# A nanobody against a Bacillaceae thioredoxin family protein

The surface this nanobody covers, on a thioredoxin family protein from Bacillaceae, is made mostly of loops, together with the edges of nearby strands and helices and the chain's C-terminal tail. It offers a mixture of aromatic rings, charged side chains and exposed backbone.

Target sequence: MSNKKLVSIEDFNEIKDKDVFFIFKHSTTCPISGSAFEEWNNFNDDFPHAKYYSLFVQEARELSNYIAESYNVKHESPQVLLVKNGEVVWHTSHWKITYSNLQDIWNQHFTN

Starting nanobody sequence: EVQLQASGGGLVQPGGSLRLSCAASGITVGLYVMSWYRQAPGKQREVVATIFPGGLTNYQDSVEGRFTISRDMAKNTVYLQMNSLKPEDTAVYFCNARDPKRPRREYWGQGTQVTVSS

Predicted complex (target, then binder):
């Protein structure tokens, strides 16, 4: 199941009740976000059965804020959220968005 | 040796239902990421539904609410219940198993044809 771009709150409301998914918040003006996005895409390619969503903060500020408020998780960019059963069970940001950390969280949540 | 045997396909009218079965041997379905894929003529194979070892599920948007993936641990079998079938669901359906810790280790079953006549 592929990586999908979210633009609007309506886009998010259509997916928020799914059992499990990842959201990546991308900043197109930050070099760290570019490296994080590459790590994210490499992880998606190797773990293709999970659902992966992304948003570009510069294009979707209202959505980004809505997500932060809905989950009560401080907005950061770049940021990855893991959502299970309607709750953010893990999030990370900035230089911690690495293939290795994504793989570790996968092993914690998807192998048992 | 791992084997996945898919069955249950057939011809059905729009609005009808089918249940696909994937009997597995050589793996335990509860420990693997189990998926159904489909491939329509001239199109790429696409994932339709997935069940993870912990029991969480993901569905392709076009089938969510109509299809249900499930498993029977005693029979080591994965199912796809397909309701409200549409002509666009016509495809060969394949069962897939993927080791959750070794993402490149995967196994495929042979396909079973589903045809929804309009």
């Amino acid at each position: 199941m592929s990586n999908k771009k979210l633009v609007s709150i309506e886009d998010f409301n259509e997916i928020k009740d799914k059992d499990v998914f990842f959201i990546f918040k991308h900043s197109t003006t930050c070099p760290i976000s570019g490296s994080a996005f590459e790590e994210w895409n490499n992880f998606n390619d190797d773990f293709p059965h999970a659902k992966y969503y992304s948003l570009f903060v510069q294009e979707a500020r209202e959505l980004s804020n809505y997500i932060a408020e809905s989950y009560n998780v401080k907005h950061e960019s770049p940021q990855v959220l893991l959502v299970k059963n309607g709750e953010v069970v893990w999030h990370t940001s900035h230089w911690k968005i690495t293939y290795s950390n994504l793989q570790d969280i996968w092993n914690q949540h998807f192998t048992n | 040796e791992v084997q996945l045997q898919a069955s249950g396909g057939g011809l059905v009218q729009p609005g009808g239902s089918l249940r696909l079965s994937c009997a597995a041997s050589g793996i335990t379905v509860g420990l693997y990421v189990m998926s159904w894929y489909r491939q329509a003529p001239g199109k790429q194979r696409e994932v339709v539904a997935t069940i993870f070892p912990g029991g969480l599920t993901n569905y392709q948007d076009s089938v969510e609410g109509r299809f249900t993936i499930s498993r029977d641990m005693a029979k080591n079998t994965v199912y796809l219940q397909m309701n409200s079938l549409k002509p666009e669901d016509t495809a060969v359906y394949f069962c897939n198993a993927r080791d959750p810790k070794r993402p490149r280790r995967e196994y495929w079953g042979q396909g079973t044809q589903v045809t929804v006549s309009s």

Residues are numbered sequentially along each chain, without an antibody numbering scheme. All structures and outcomes are computed rather than measured, with each swap's effect inferred from a predicted complex.

At the start, the target's His49 is surrounded by residues from the binder's framework and all three of its binding loops, CDR1, CDR2 and CDR3. CDR2 also runs past the target's Asp19, Val20 and Lys51, while CDR3 reaches Phe47, Trp106 and Thr111. Swaps always change the binder. Each design is built on and compared with the working design, meaning the best one so far.

## Around the target's His49

The first design combines N58F in CDR2 with K101I in CDR3. Asn58 hydrogen-bonds to the backbone of the target's His49 and rests against Lys51, while Lys101 lies on the target's Thr111. With both swaps, the binder is predicted to bind far less readily. No reliable binding arrangement emerges, so there are no new contacts to read. Phenylalanine cannot make asparagine's side-chain hydrogen bond, but this design alone cannot assign the blame.

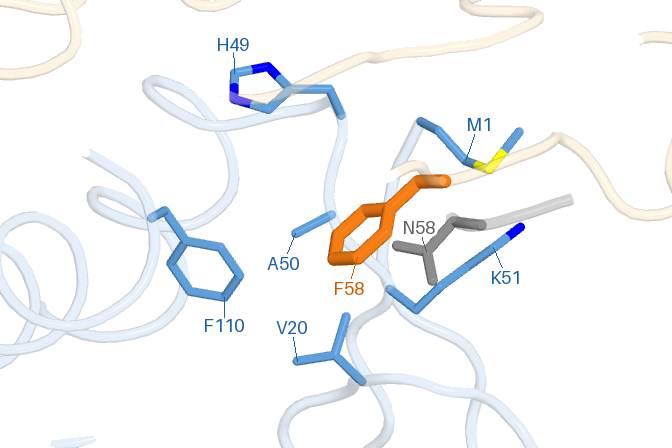
N58F near the target's His49, Ala50 and Lys51, with the old side chain in gray, the new one in orange and target residues in blue. Only one of the repeated predictions is pictured each time, with dashes for its possible hydrogen bonds; the text follows the consensus of the predictions, so the two can differ.

Next comes R98L in CDR3, where the arginine touches the target's Pro48 and His49 and hydrogen-bonds to the latter. The model estimates that binding is about unchanged, and the swap is not kept. Leu98 touches only His49, and the binder's Tyr37 stops packing against that ring. The arginine's hydrogen bond appears to add little net benefit.

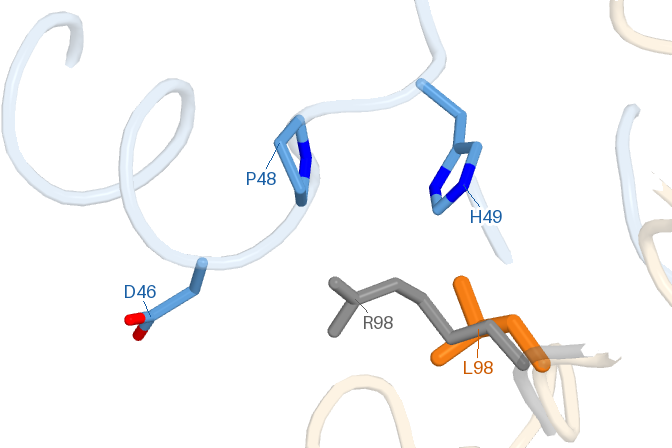
R98L beside the target's Asp46, Pro48 and His49.

N58L alone replaces the asparagine that links CDR2 to the target's His49 backbone and Lys51. If this swap is made, the binder is expected to bind much worse. Again the model cannot place it with confidence. Leucine is close to asparagine in size but has no polar group, which suggests that the hydrogen bond matters. An exposed backbone group is costly to bury without a partner.

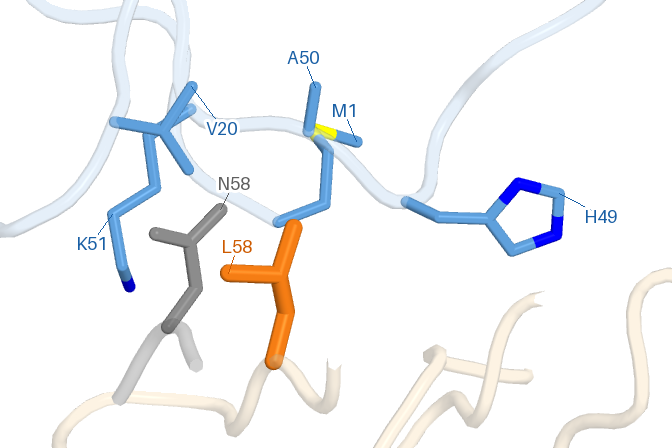
N58L with the target's His49, Ala50 and Lys51.

V33I adds one carbon to a CDR1 side chain that leans on the target's His49. The modeled complex suggests tighter binding, and this becomes the working design. Ile33 still meets His49, perhaps filling the space beside it more fully. Elsewhere, the binder's Arg104 gains a hydrogen bond to the target's Asp45 backbone, while Val47 lets go of the target's Met1 and Arg98 of its Pro48. Some of the gain may therefore come from a small repositioning.

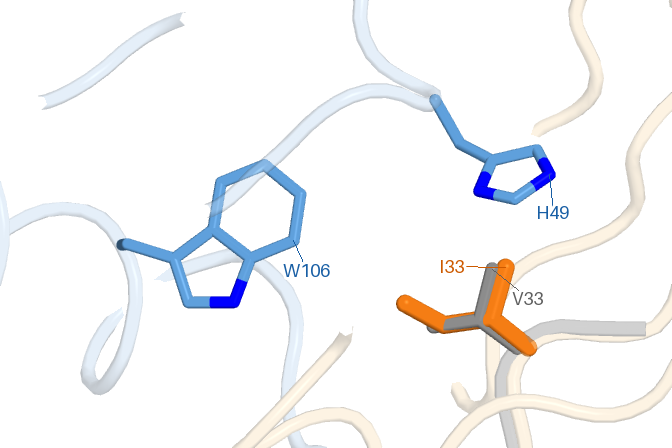
V33I next to the target's His49 and Trp106.

F52L changes the CDR2 ring that sits among the target's His49, Trp106 and Phe110. Predicted binding worsens sharply, and no dependable complex is found. Leucine is hydrophobic too, but it probably lacks the reach and flat face needed to engage this aromatic cluster.

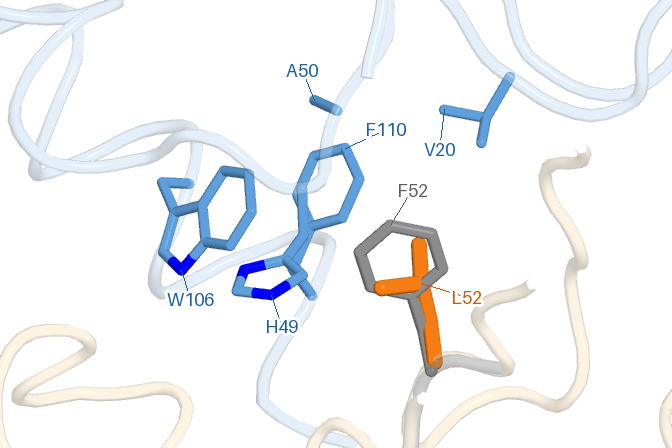
F52L among the target's His49, Trp106 and Phe110.

## The binding loops and the edges of the site

The next design pairs T28S in CDR1 with K101F. Thr28 has no consistent contact with the target, and Lys101 lies on its Thr111. Carrying both swaps, the binder is predicted to bind more readily, so both enter the working design. Ser28 makes no consistent contact either, while Phe101 covers the target's Asn107 as well as Thr111. The binder's Arg98 regains Pro48, and Ile33 slips off His49. The ring's broader coverage is a plausible explanation, though the two swaps are not separated.

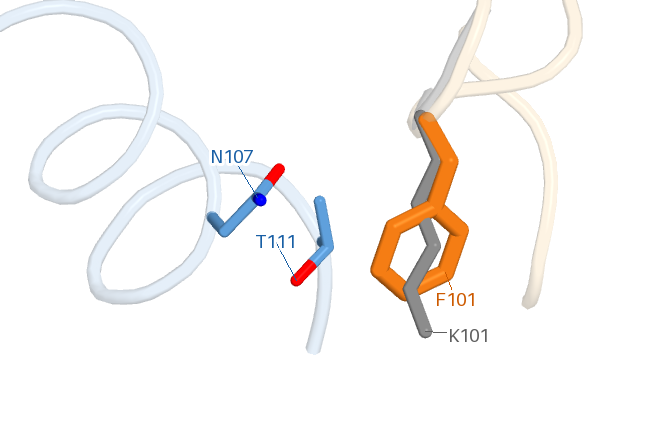
K101F beside the target's Asn107 and Thr111.

E106Q removes a negative charge from a CDR3 residue that makes no lasting contact with the target. The model estimates essentially no change in binding, and Glu106 stays. The glutamine finds no partner either, so this charge seems to lie too far away to matter.

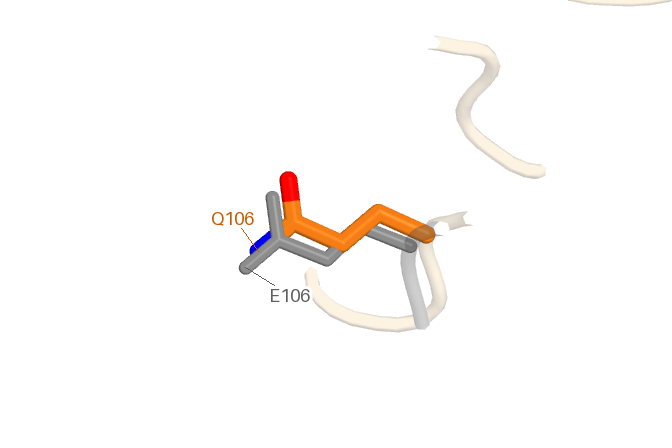
E106Q, with no target residue close enough to be drawn.

L56F and T57L alter neighbors in CDR2. Leu56 nestles against the target's Asp19, Val20 and Lys84, and Thr57 hydrogen-bonds to Asp19 through both backbone and side chain. If both swaps are made, binding is expected to be worse, so neither is kept. Phe56 retains Asp19 and Lys84 but misses Val20, and Leu57 keeps only the backbone bond. Either loss could be responsible.

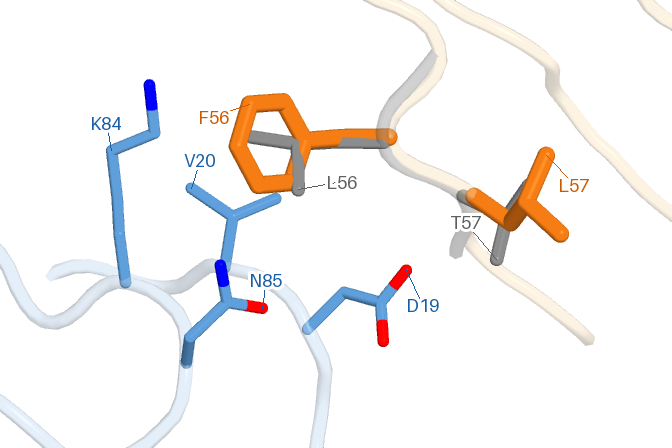
L56F and T57L near the target's Asp19, Val20 and Lys84.

R98A cuts the arginine that contacts the target's Pro48 and His49 down to a methyl group. Against the working design, the modeled complex suggests tighter binding, and the swap is carried forward. Ala98 only grazes His49. The binder's Tyr37 loses its hold on that histidine, while Ile33 returns to it and leaves the target's Trp106. A small residue may relieve crowding here, which the bulkier leucine would not do. Losing contacts does not always hurt a design.

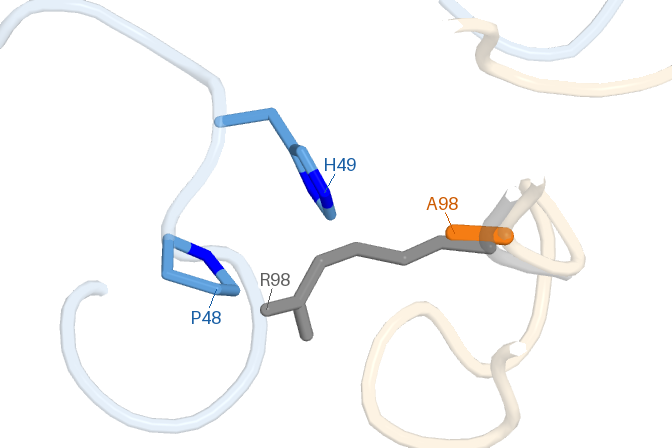
R98A beside the target's Pro48 and His49.

## CDR2 and the surface around it

G54L and L56Y come together in CDR2. Gly54 shares a backbone-to-backbone hydrogen bond with the target's terminal Asn112, and Leu56 touches Asp19, Val20 and Lys84. For this pair, predicted binding worsens and the working design stands. Leu54 rests on Asn112 without the hydrogen bond, and the binder's Pro53 loses touch with that residue. Tyr56 hydrogen-bonds to Lys84 but, like Phe56, misses Val20, while Arg104 gains a salt bridge to the target's Asp46. The new polar contacts apparently cannot offset a poorer fit at one or both positions.

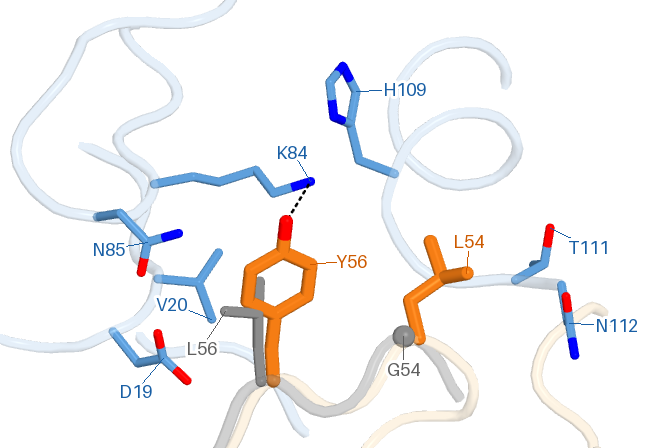
G54L and L56Y with the target's Asp19, Val20, Lys84 and Asn112.

Y59F removes the hydroxyl from a CDR2 residue whose backbone hydrogen-bonds to the target's Lys51. With this swap, the binder is predicted to bind as before, and Tyr59 is retained. Phe59 makes the same bond, as one would expect of a contact that does not use the side chain.

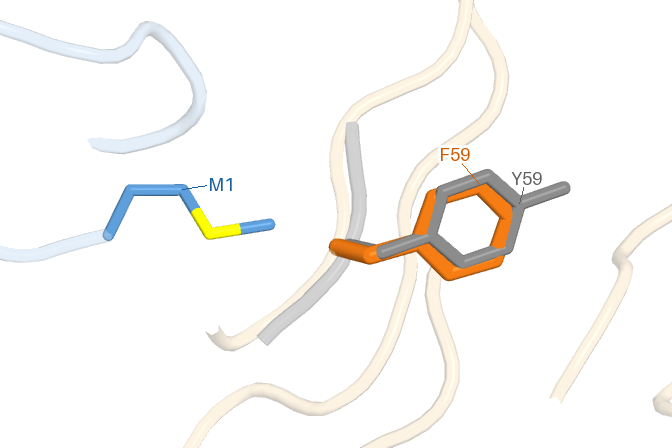
Y59F with the target's Met1.

P53H replaces the CDR2 proline lying against the target's Thr111 and Asn112. The model estimates diminished binding, and the swap is dropped. His53 keeps both contacts and adds a hydrogen bond to the Asn112 backbone, and Ile33 picks up the target's Trp106. However, the binder's Asn58 loses its bond to the His49 backbone. Proline restricts backbone motion, so it may hold the loop in the shape that this bond requires.

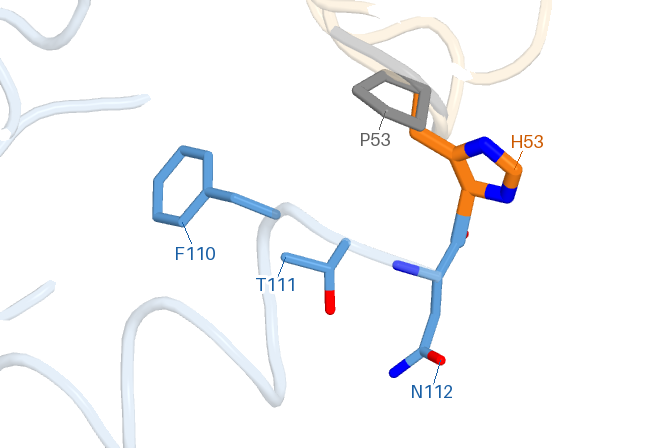
P53H along the target's Phe110, Thr111 and Asn112.

G54F in CDR2 is joined by P103I in CDR3. Gly54 bonds to the target's Asn112 backbone, and Pro103 sits on its Phe47. If both swaps are made, binding is expected to be far worse. Phe54 touches Asn112 without the bond, while Ile103 spreads over Phe47, His49 and Trp106. The binder's Ile33 and Tyr37 gain contacts, but Pro53 loses Asn112, Phe101 loses Asn107 and Arg104 loses Asp45. Glycine and proline both help set loop shape, so either swap could be distorting the fit.

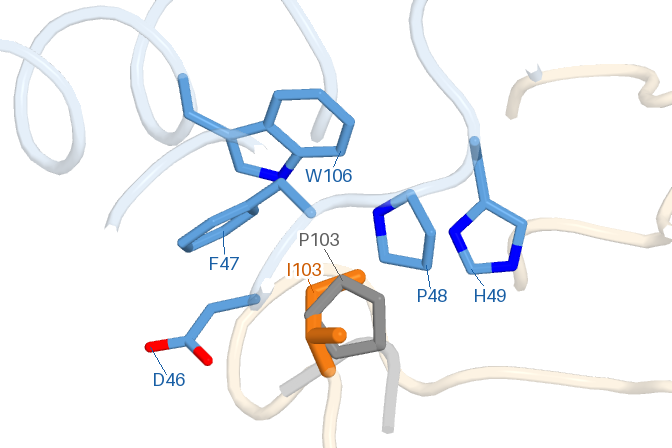
P103I near the target's Phe47, His49 and Trp106.

Y59I removes the ring altogether from the residue whose backbone meets the target's Lys51. The modeled complex suggests no real change in binding, and the working design stays. The backbone bond survives, and the binder's Arg104 forms a salt bridge with the target's Asp46, to no evident benefit. Side-chain shape seems to matter little at position 59.

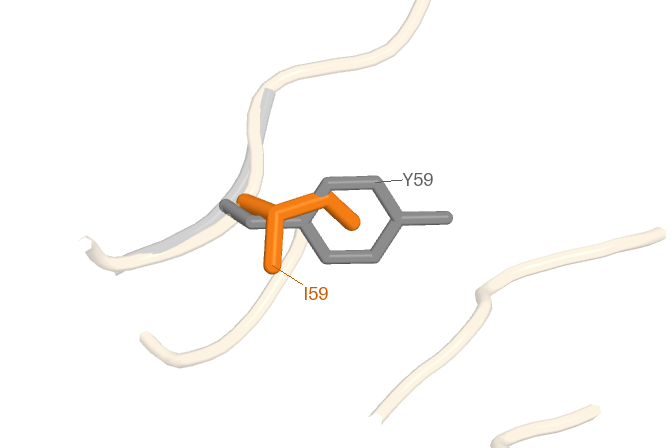
Y59I, with no target residue near enough to appear.

T57R puts a positive charge where threonine's backbone and hydroxyl both bond to the target's Asp19. Predicted binding holds, and the swap is not adopted. Arg57 keeps only the backbone bond and forms no salt bridge, while Arg104 brushes the target's Asp46. The hydroxyl thus looks dispensable, which casts suspicion on Phe56 in the earlier L56F and T57L pair without proving it responsible.

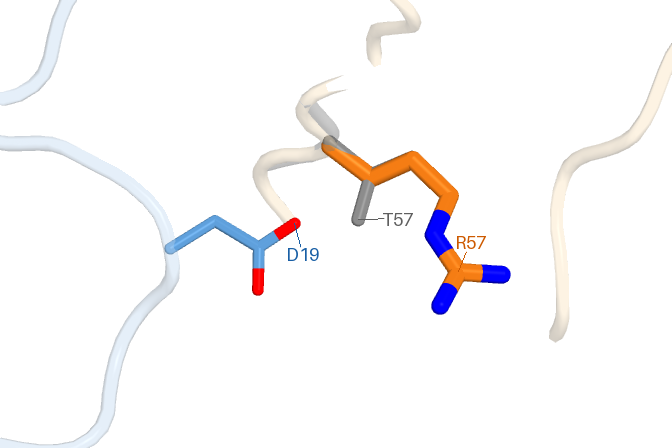
T57R beside the target's Asp19.

F52G strips away the side chain that contacts the target's His49, Trp106 and Phe110. Without it, the binder is predicted to bind far less readily. Gly52 has no stable contact, Leu56 comes away from the target's Asp19 and Lys84, and Thr57 loses its backbone bond to Asp19. The binder's Ile33, Val47 and Thr50 gain contacts that fail to compensate. Taken with F52L, this suggests that the ring anchors the surrounding loop.

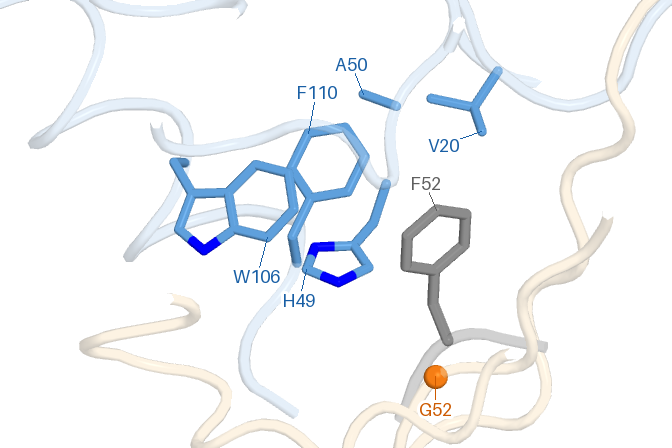
F52G among the target's His49, Trp106 and Phe110.

## Where CDR3 meets the target

F101N substitutes a small polar group for the ring covering the target's Asn107 and Thr111. The model estimates weaker binding, so Phe101 stays. Asn101 only skims Phe47, Asn107 and Thr111, and the binder's Asn58 loses its bond to the His49 backbone. Because Ser28 is unchanged, this comparison shows that the phenylalanine itself contributes, probably through its broad packing surface.

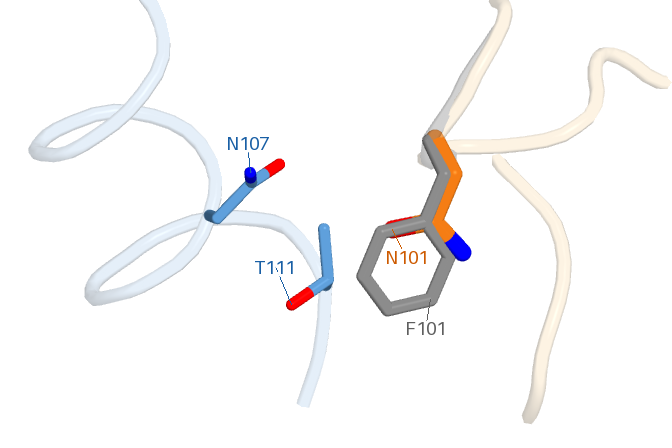
F101N near the target's Asn107 and Thr111.

A98S adds a hydroxyl to the alanine that grazes the target's His49. If this swap is made, the binder is expected to bind about equally well, and Ala98 remains. Serine makes similarly faint contact, consistent with small size mattering more than polarity here.

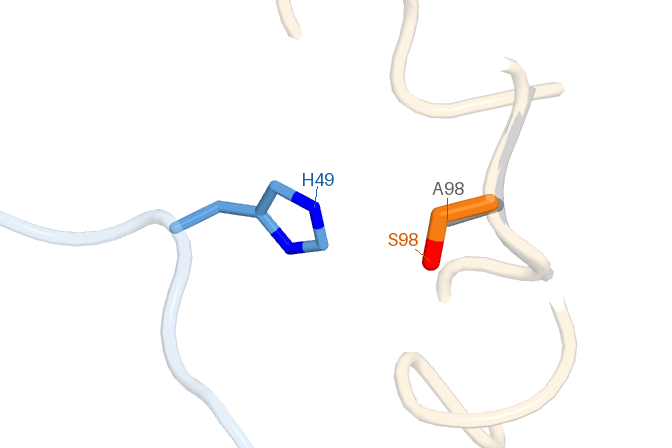
A98S beside the target's His49.

## The interface as a whole

The best design carries T28S, V33I, R98A and K101F. It is predicted to bind far better than the starting nanobody, and its interface is modeled with confidence.

Final nanobody sequence: EVQLQASGGGLVQPGGSLRLSCAASGISVGLYIMSWYRQAPGKQREVVATIFPGGLTNYQDSVEGRFTISRDMAKNTVYLQMNSLKPEDTAVYFCNAADPFRPRREYWGQGTQVTVSS

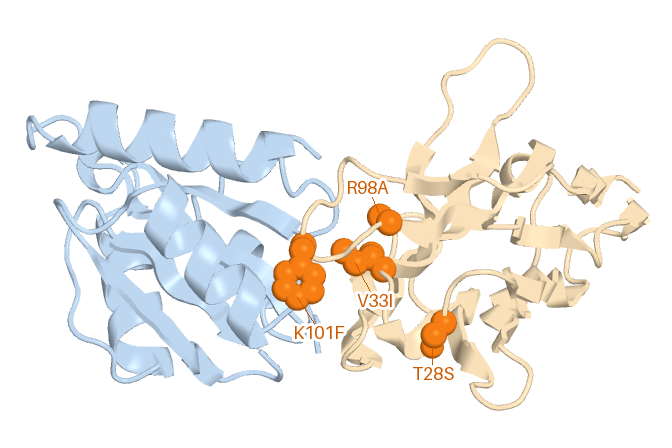
The whole final complex, with the target in pale blue, the binder in pale orange and the side chains that differ from the start as orange spheres.

The predictions favor a binder built around the target's His49. That means an aromatic ring at binder position 52 reaching His49, Trp106 and Phe110, and asparagine at 58 bonding to the His49 backbone. Beside the histidine, they prefer isoleucine to valine at 33 and a small residue, alanine or serine, at 98. Phenylalanine at 101 suits the target's Asn107 and Thr111.

They also favor keeping the binder's Pro53 and, less certainly because they change only in pairs, Gly54, Leu56 and Pro103. Positions 57 and 59 seem to work through their backbones and tolerate the single swaps tried, while the charge at 106 appears unimportant. The binder's Asp61 and Glu64 form salt bridges with the target's Lys18, but their value is untested.

On these predictions, avoid shrinking the rings at 52 and 101, placing a hydrophobic side chain at 58, or adding bulk along positions 53, 54 and 56. Extra contacts are a poor trade when they displace the packing and backbone hydrogen bonds that seat CDR2.